A binder for this site on an archaeal HEPN domain-containing protein faces a mixed chemical problem. The surface is mostly helical, and its exposed leucine, isoleucine and phenylalanine side chains lie among lysines and glutamates. Covering the hydrophobic groups is favorable, but stripping water from their charged neighbors has a cost.

Target sequence: MTSIGEHKKKIKEHLEEIEDAIDEGIEKKPITIGFHCSACSIQFLELYLHVINKISIGKIVKHDWFKKPKPEQKKEPLIERKLNVNFSKKQEIYDLIYKIEEERNILMYGKPVKNQIKEILNNFLKLKETFFGLFKNENVKI

Starting binder, a 114-residue nanobody: DVQLQESGGGLVQAGGSLRLSCAASGSISSFRIIGWWRQAPGKEREFVARITRFSGPELADSVKGRFTISIDSAENTLALQMNRLKPEDTAVYYCFALGSGLYWGQGTQVTVSS

Structure prediction before any mutation:
């Protein structure tokens, strides 16, 4: 668990790398885009859960907890088993993170086409919009 | 420091139309997201419509088919065309933009009478 200030510094670094990659051309650094969109999404979630006192000191949220169980499996999603919390816009946030994680894997380990890179960026921007709104409600400046 | 200014709100009867505009002090094309949220009395702000840099317009389910969002690059304005208005659309409508931060306008009142 890092302090609120440390979370903000990590978020700022991720956002700067994503913006730089966009400015260079979204097809030039797909691995950079995939990695930072995923990592920043988790930092947003950790920071927010810390701000609303839903996560204890030392608790870590891992990006790979966002794996849906296969349809034939009758298990709770891993994220719910690892982190049983409720908060505003949870379903909307989790749906976006699930999509970002799938797209991250394509960007980092596959052969992405331009539309797949646009998709992760679009989903990440919507996630950023949502969290900035939530942080404003909690009087947290990012 | 980005300034956003809405205009075009007012009183309209159910079934009517209004066109909202949002003027920005910076170039609208520089934002990654620009759009509209609204807030009815006693409720949280809710998403209405947005345009993202990497995919076109997106509208909330409650307004899909009735509202249209667009950018006029020459005038540097964002527009929300609202058709077949319902009393449930009564709210303060806010322009917003996402760039380095999230920026909000002051809001414009839309009131739809039955």
């Amino acid at each position: 668990m890092t302090s609120i200030g440390e979370h903000k510094k990590k978020i700022k670094e991720h956002l700067e790398e994503i913006e730089d990659a966009i400015d260079e051309g979204i097809e030039k650094k797909p691995i950079t885009i995939g990695f930072h969109c995923s990592a920043c999404s988790i930092q947003f979630l950790e920071l927010y859960l810390h701000v609303i006192n839903k996560i204890s000191i030392g608790k870590i949220v891992k990006h790979d907890w966002f794996k849906k169980p296969k349809p034939e499996q009758k298990k709770e999603p891993l994220i719910e088993r690892k982190l049983n919390v409720n908060f505003s816009k949870k379903q909307e946030i989790y749906d976006l993170i699930y999509k970002i994680e799938e797209e991250r894997n394509i960007l980092m380990y596959g052969k992405p086409v331009k539309n797949q890179i646009k998709e992760i960026l679009n989903n990440f921007l919507k996630l950023k919009e949502t969290f900035f709104g939530l942080f404003k409600n909690e009087n947290v400046k990012i | 420091d980005v300034q956003l200014q809405e205009s075009g709100g007012g009183l309209v009867q159910a079934g009517g139309s209004l066109r909202l505009s949002c003027a920005a002090s910076g170039s609208i094309s520089s934002f990654r997201i620009i759009g509209w949220w609204r807030q009815a009395p006693g409720k949280e702000r809710e998403f209405v419509a947005r345009i993202t840099r990497f995919s076109g317009p997106e509208l909330a389910d409650s307004v899909k088919g009735r509202f249209t969002i667009s950018i006029d690059s020459a005038e540097n304005t964002l527009a929300l065309q609202m058709n077949r208005l319902k009393p449930e659309d009564t709210a303060v409508y806010y322009c917003f933009a996402l760039g380095s931060g999230l920026y909000w306008g002051q809001g414009t009142q839309v009131t739809v009478s039955s």

The structures are models, and every outcome is a prediction drawn from them rather than a measurement. Numbering is sequential along each chain, not by an antibody scheme, and CDR1 to CDR3 are the nanobody's variable loops. Each candidate changes the baseline, the best binder design so far, and is compared with it.

## Candidate 1

Arg32→Val, in CDR1, is predicted to diminish binding sharply. The arginine forms salt bridges with target Glu19 and Asp23 while lying against Ile22 and Leu125. Valine has neither its charge nor its reach, which may be why the model finds no reliable placement for this candidate.

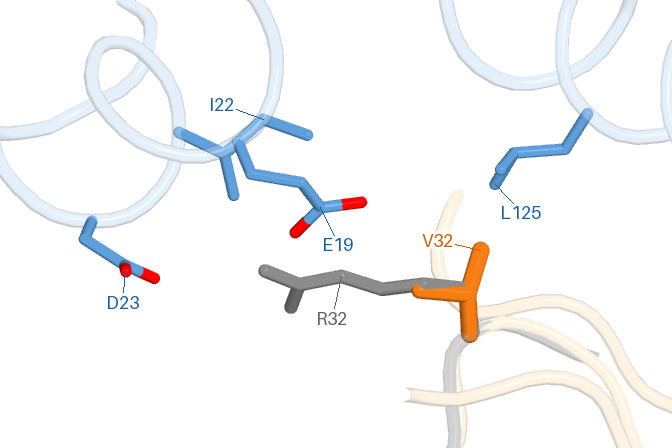
Arg32→Val overlaid on the baseline pose, with the old side chain gray, the new one orange, and target Glu19, Ile22, Asp23 and Leu125 blue. Here and below, any dashes link polar atoms that lie close in one sampled model; the text counts only contacts that most of the models share.

## Candidate 2

For Thr52→Ser in CDR2 with Phe96→Tyr in CDR3, the predicted effect is strongly negative. In the baseline, Thr52 hydrogen-bonds to target Asn122 and Phe96 rests against target Glu129. Removing one methyl group and adding one hydroxyl look conservative, yet the bound arrangement becomes uncertain. Either change could be responsible.

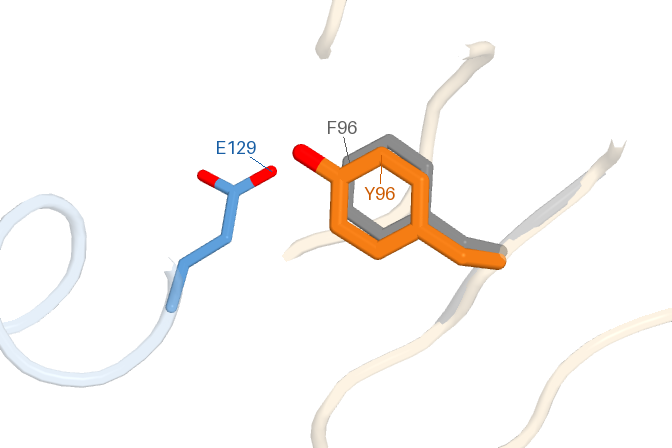
Phe96→Tyr overlaid on the baseline pose, beside target Glu129.

## Candidate 3

Ser100→Trp and Leu102→Met, both in CDR3, are predicted to be highly deleterious together. Ser100 only grazes target Lys128 and Phe132, whereas Leu102 sits against that phenylalanine ring. The bulky indole may not fit, or flexible methionine may pack less well, but there is no dependable complex to settle the question.

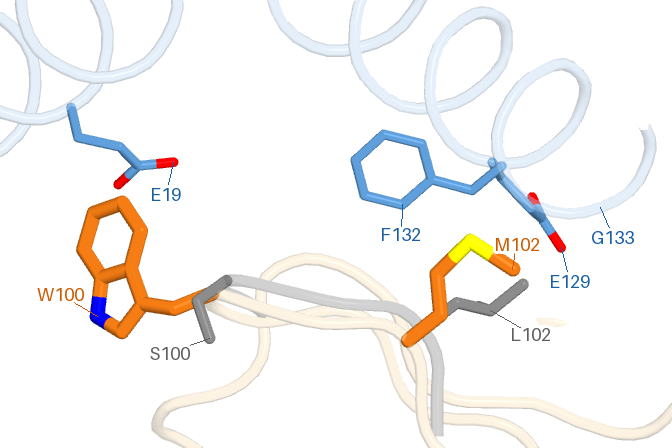
Ser100→Trp and Leu102→Met on the baseline pose, with target Glu19, Glu129, Phe132 and Gly133.

## Candidate 4

Pairing Arg32→Tyr with Phe54→Tyr, in CDR2, is predicted to diminish binding greatly. Phe54 nestles among target Ile22, Lys118, Leu121 and Leu125, a largely nonpolar setting where a hydroxyl could be costly to bury. The candidate also gives up the charge behind the Arg32 salt bridges. It docks unconvincingly, and the two effects cannot be separated here.

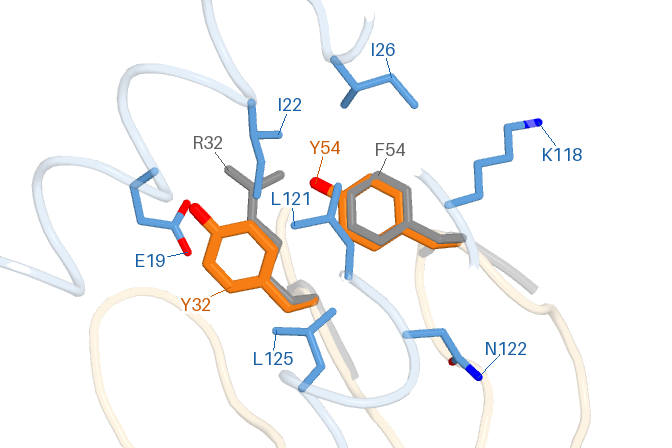
Arg32→Tyr and Phe54→Tyr on the baseline pose, with target residues including Glu19, Ile22, Leu121 and Leu125.

## Candidate 5

Phe96→Met alone has a large negative predicted effect. A flexible thioether replaces the flat ring that leans on target Glu129, and no trustworthy pose results. In the starting design, at least, the ring's shape seems to matter.

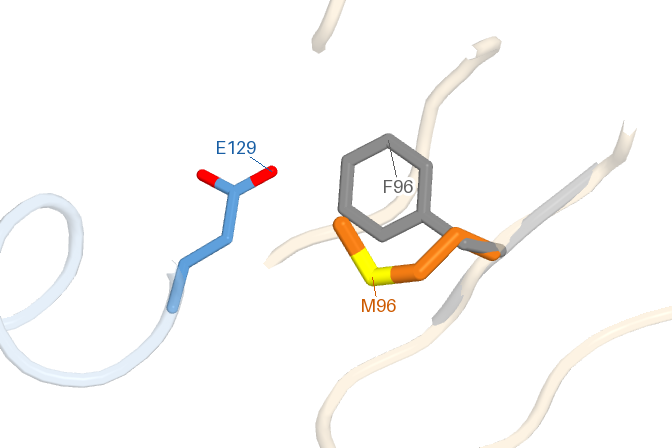
Phe96→Met superimposed on the baseline pose, near target Glu129.

## Candidate 6

The CDR3 pair Gly99→Glu and Leu102→Phe is predicted to be severely deleterious. Gly99 hydrogen-bonds through its backbone to target Lys128, and Leu102 meets target Phe132. Both replacements add bulk and one adds charge, but without a reliable placement the contacts do not explain the loss.

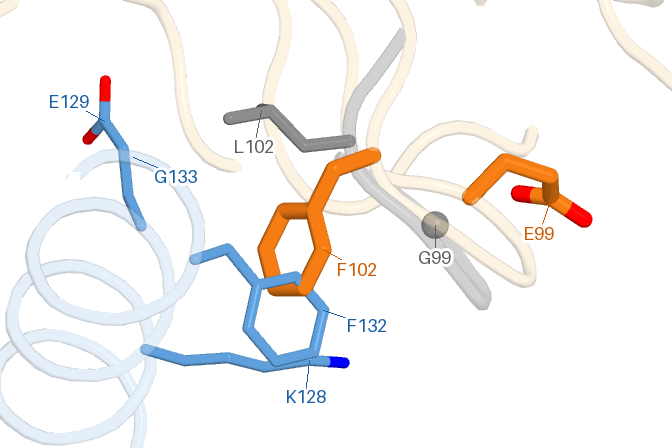
Gly99→Glu and Leu102→Phe on the baseline pose, with target Lys128, Glu129, Phe132 and Gly133.

## Candidate 7

With Leu98→Val and Ser100→Phe, again in CDR3, the predicted effect is strongly negative. Leu98 spans target Lys128, Glu129 and Phe132, and the shorter valine may fall short of them. Phenylalanine meanwhile puts a large ring where serine makes only glancing contact. The pose is too uncertain to assign blame.

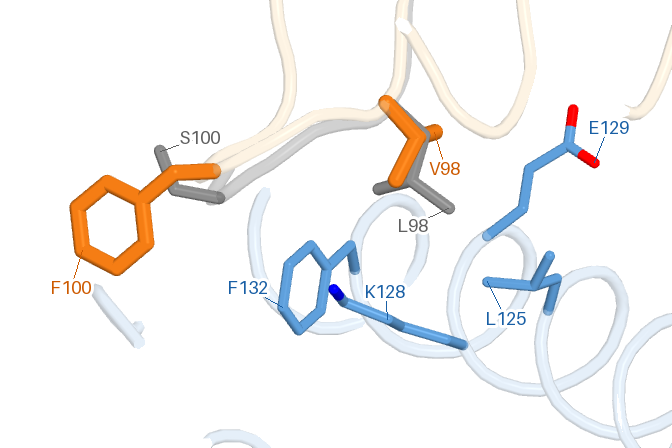
Leu98→Val and Ser100→Phe on the baseline pose, with target Leu125, Lys128, Glu129 and Phe132.

## Candidate 8

Ser55→Gly, in CDR2, is predicted to boost binding greatly. The contacts do not explain why: serine's hydrogen bond to target Asn122 gives way to a faint touch, and binder Phe54 loses contact with target Ile22. Glycine allows backbone angles that other residues disfavor, so it may relieve strain in the loop. This candidate becomes the baseline.

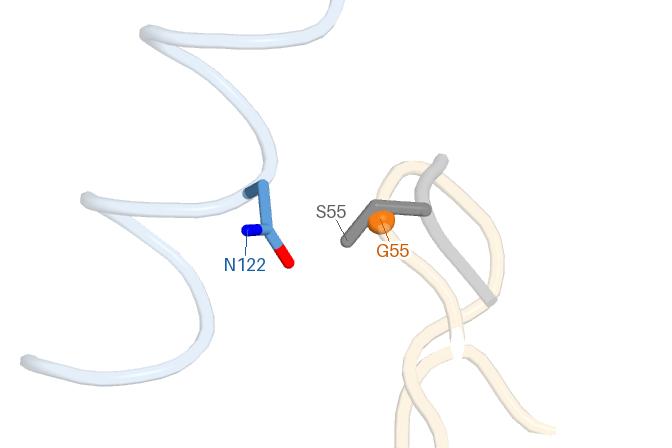
Ser55→Gly beside target Asn122.

## Candidate 9

Arg50→Glu in CDR2, combined with Leu102→Trp, is predicted to diminish binding sharply. Arg50 lies against the like-charged target Lys126 but forms a salt bridge with Glu129. Reversing its charge could suit the lysine while repelling the glutamate, and tryptophan could crowd target Phe132. No credible complex emerges to test either idea.

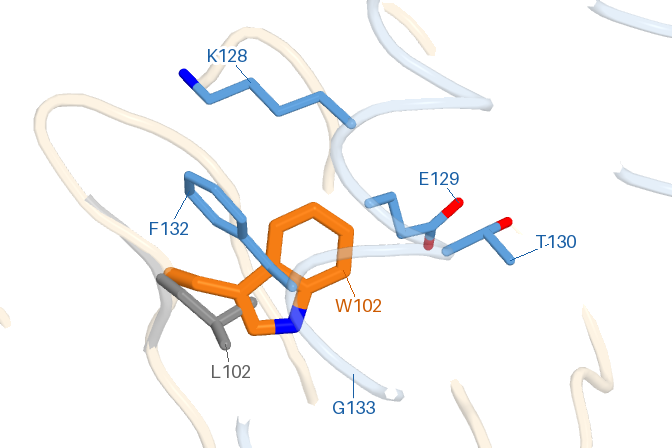
Leu102→Trp on the baseline pose, with target residues including Lys128, Glu129 and Phe132.

## Candidate 10

On its own, Phe54→Tyr is predicted to be highly deleterious. The baseline ring touches target Lys118, Leu121, Asn122 and Leu125, and one added hydroxyl leaves the docking in doubt. A plausible reading is that this patch offers the hydroxyl too little room or no good hydrogen-bond partner.

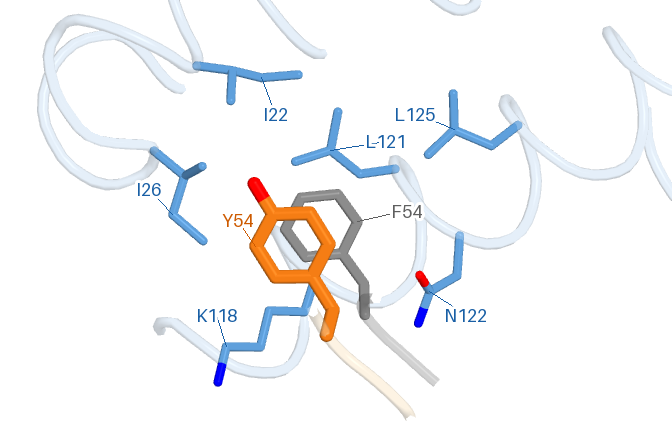
Phe54→Tyr among target Ile22, Ile26, Lys118, Leu121, Asn122 and Leu125.

## Candidate 11

Arg32→Tyr with Thr52→Asn has a large negative predicted effect. Tyrosine cannot keep the salt bridges to target Glu19 and Asp23, and asparagine sets a longer, amide-tipped side chain where threonine bonds to target Asn122. The model cannot place this binder with confidence, and neither change is isolated.

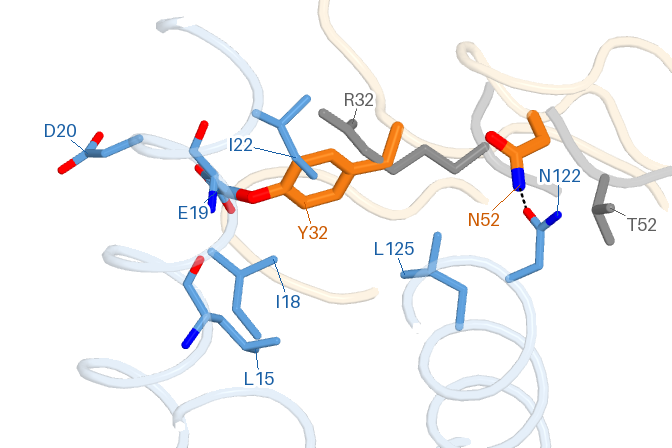
Arg32→Tyr and Thr52→Asn with target residues including Glu19, Ile22, Asn122 and Leu125.

## Candidate 12

Phe54→Pro is predicted to diminish binding severely. Proline removes the aromatic surface covering target Leu121 and Leu125 and constrains the CDR2 backbone, and no reliable pose remains. Taken with the tyrosine result, this suggests a need for a large, wholly nonpolar side chain.

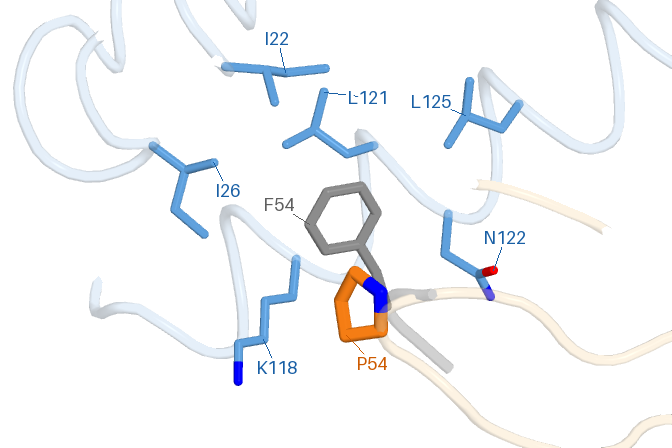
Phe54→Pro on the baseline pose, with target residues including Lys118, Leu121, Asn122 and Leu125.

## Candidate 13

Together, Phe96→Met and Ser100→Arg are predicted to be beneficial. Methionine keeps the contact with target Glu129, and arginine brushes target Lys128 and Phe132 where serine has no lasting partner. Elsewhere, binder Phe54 gains packing against target Ile22 and Ile26, binder Gly99 regains its backbone bond to Lys128, and framework Trp104 leaves target Lys136.

Since Met96 fares badly in the starting design, its effect may depend on Gly55 or Arg100. Both changes enter the baseline, with neither credited alone.

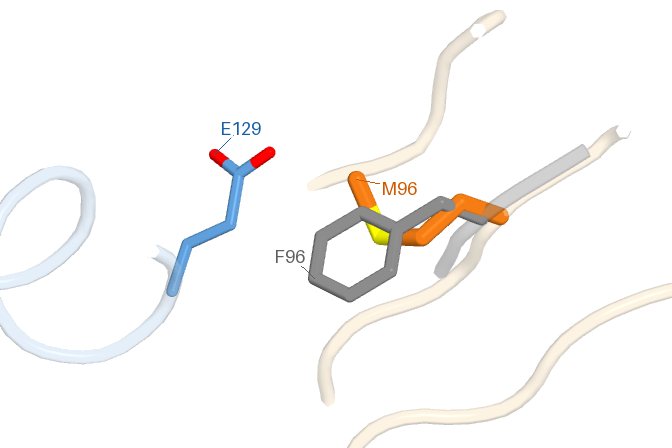
Phe96→Met beside target Glu129.

## Candidate 14

For Arg32→Tyr with Thr52→Leu, the predicted effect is positive. Tyr32 gives up two salt bridges but lies against target Glu19, Ile22 and Leu125. Leu52 loses threonine's hydrogen bond and packs against target Asn122 and Lys126. New backbone hydrogen bonds link binder Phe54 to target Asn122 and binder Arg100 to target Lys128, while binder Leu98 reaches Leu125.

Exposed salt bridges often contribute little because water competes for both charges, so packing may compensate. Both changes are carried forward.

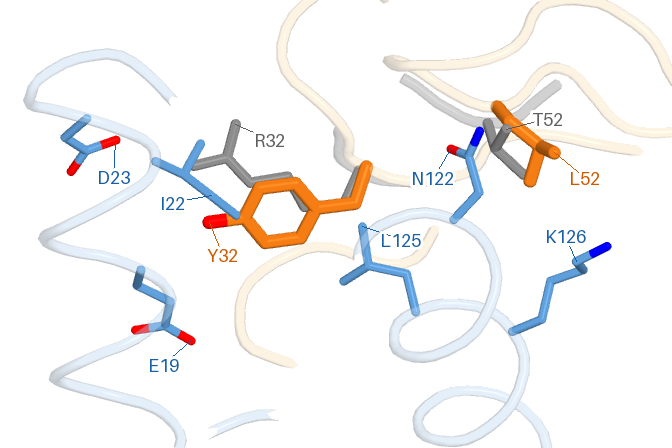
Arg32→Tyr and Thr52→Leu with target Glu19, Ile22, Asp23, Asn122, Leu125 and Lys126.

## Candidate 15

Ile33→Glu in CDR1 with Leu98→Asp is predicted to diminish binding. Both original side chains cover target Leu125, which Glu33 scarcely reaches and Asp98 leaves. Asp98 gains a salt bridge to target Lys128, but binder Phe54 also loses Leu125, and the bridge from binder Arg50 to target Glu129 breaks. New charge pairing apparently cannot repay the lost hydrophobic cover.

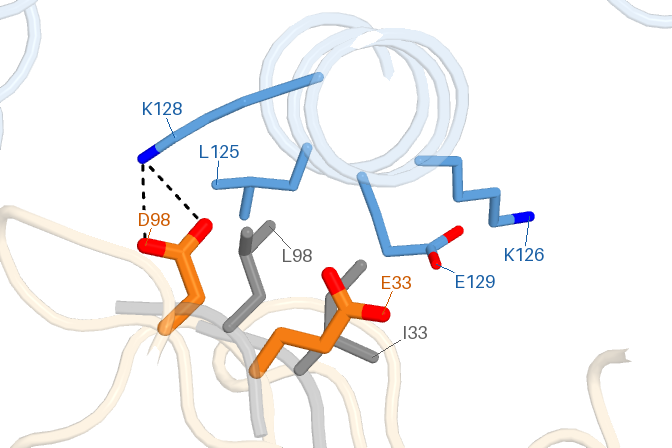
Ile33→Glu and Leu98→Asp with target Leu125, Lys126, Lys128 and Glu129.

## Candidate 16

Ile33→Met plus Gly101→Glu, in CDR3, is predicted to be neutral. Methionine preserves the packing against target Leu125 and Lys126 and adds Glu129, although binder Arg50 loses its salt bridge there. Position 101 only skims target Phe132 either way. Gains and losses may cancel, and the baseline stays.

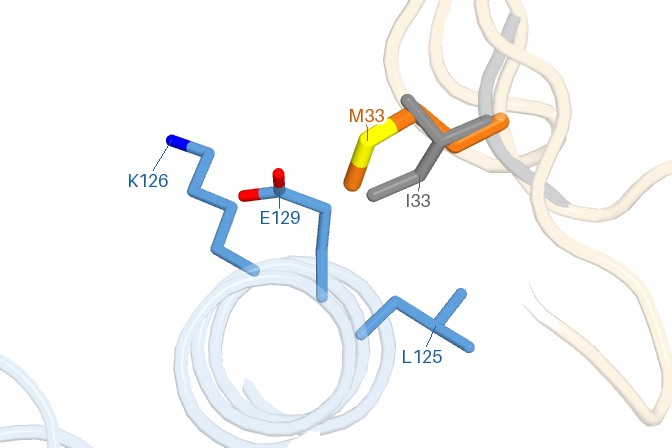
Ile33→Met with target Leu125, Lys126 and Glu129.

## Candidate 17

Arg50→Ile and Gly99→His leave predicted binding essentially unchanged. Isoleucine makes no persistent contact, so attraction to target Glu129 and repulsion from target Lys126 disappear together, perhaps offsetting each other. His99 keeps the hydrogen bond to target Lys128, which uses the binder's backbone. Neither change is kept.

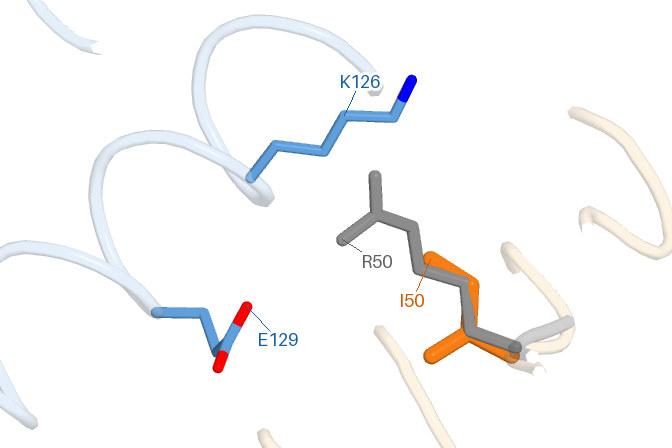
Arg50→Ile with target Lys126 and Glu129.

## Candidate 18

The reversion Leu52→Thr is predicted to be neutral. Threonine restores its hydrogen bond to target Asn122, while the backbone bond from binder Phe54 to that residue disappears. The baseline retains leucine, but the comparison points to Tyr32 as the main source of the gain in candidate 14. It also casts suspicion on Asn52 in candidate 11, although that background differs.

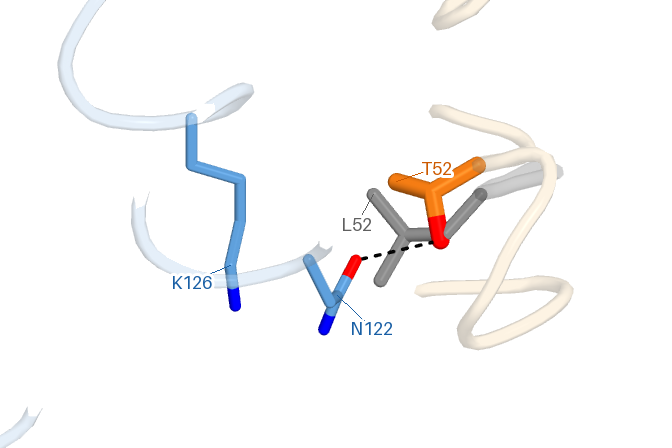
Leu52→Thr with target Asn122 and Lys126.

## What the target wants

The best design is candidate 14, which carries Arg32→Tyr, Thr52→Leu, Ser55→Gly, Phe96→Met and Ser100→Arg. Its interface is modeled with confidence, and it is predicted to bind far better than the start.

Final sequence: DVQLQESGGGLVQAGGSLRLSCAASGSISSFYIIGWWRQAPGKEREFVARILRFGGPELADSVKGRFTISIDSAENTLALQMNRLKPEDTAVYYCMALGRGLYWGQGTQVTVSS

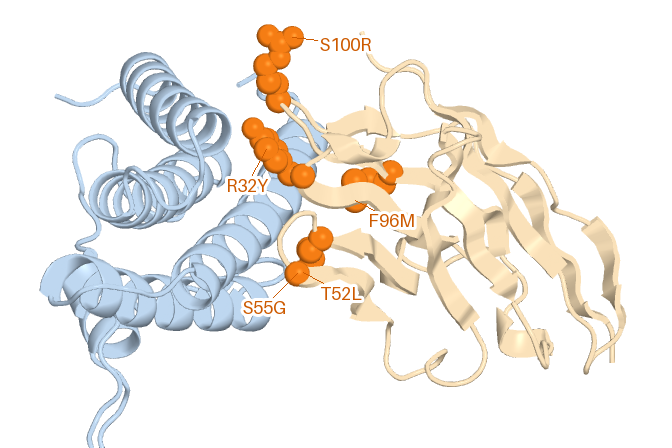
The final complex, with the target pale blue, the binder pale orange, and side chains that differ from the start as orange spheres.

The predictions favor hydrophobic cover around target Leu125, supplied by binder Tyr32, Ile33, Phe54 and Leu98. They prefer phenylalanine at 54, with glycine beside it at 55. Position 32 appears to need a large side chain reaching target Ile22 and Leu125, and it need not be charged. Position 33 accepts isoleucine or methionine, and 52 accepts leucine or threonine.

Around this core, the favored design hydrogen-bonds to target Lys128 through the backbone at 99 and 100, pairs binder Glu58 with target Lys126, and rests binder Leu102 on target Phe132. Binder Trp37 and Met96 lie against target Glu129, though Met96 is favored only in the company of Gly55 and Arg100. The salt bridge from binder Arg50 appears dispensable.

The predictions argue against valine at 32, tyrosine or proline at 54, and paired acids at 33 and 98. Aromatic residues at 100 or 102 also warrant caution, although each is tested only alongside another change.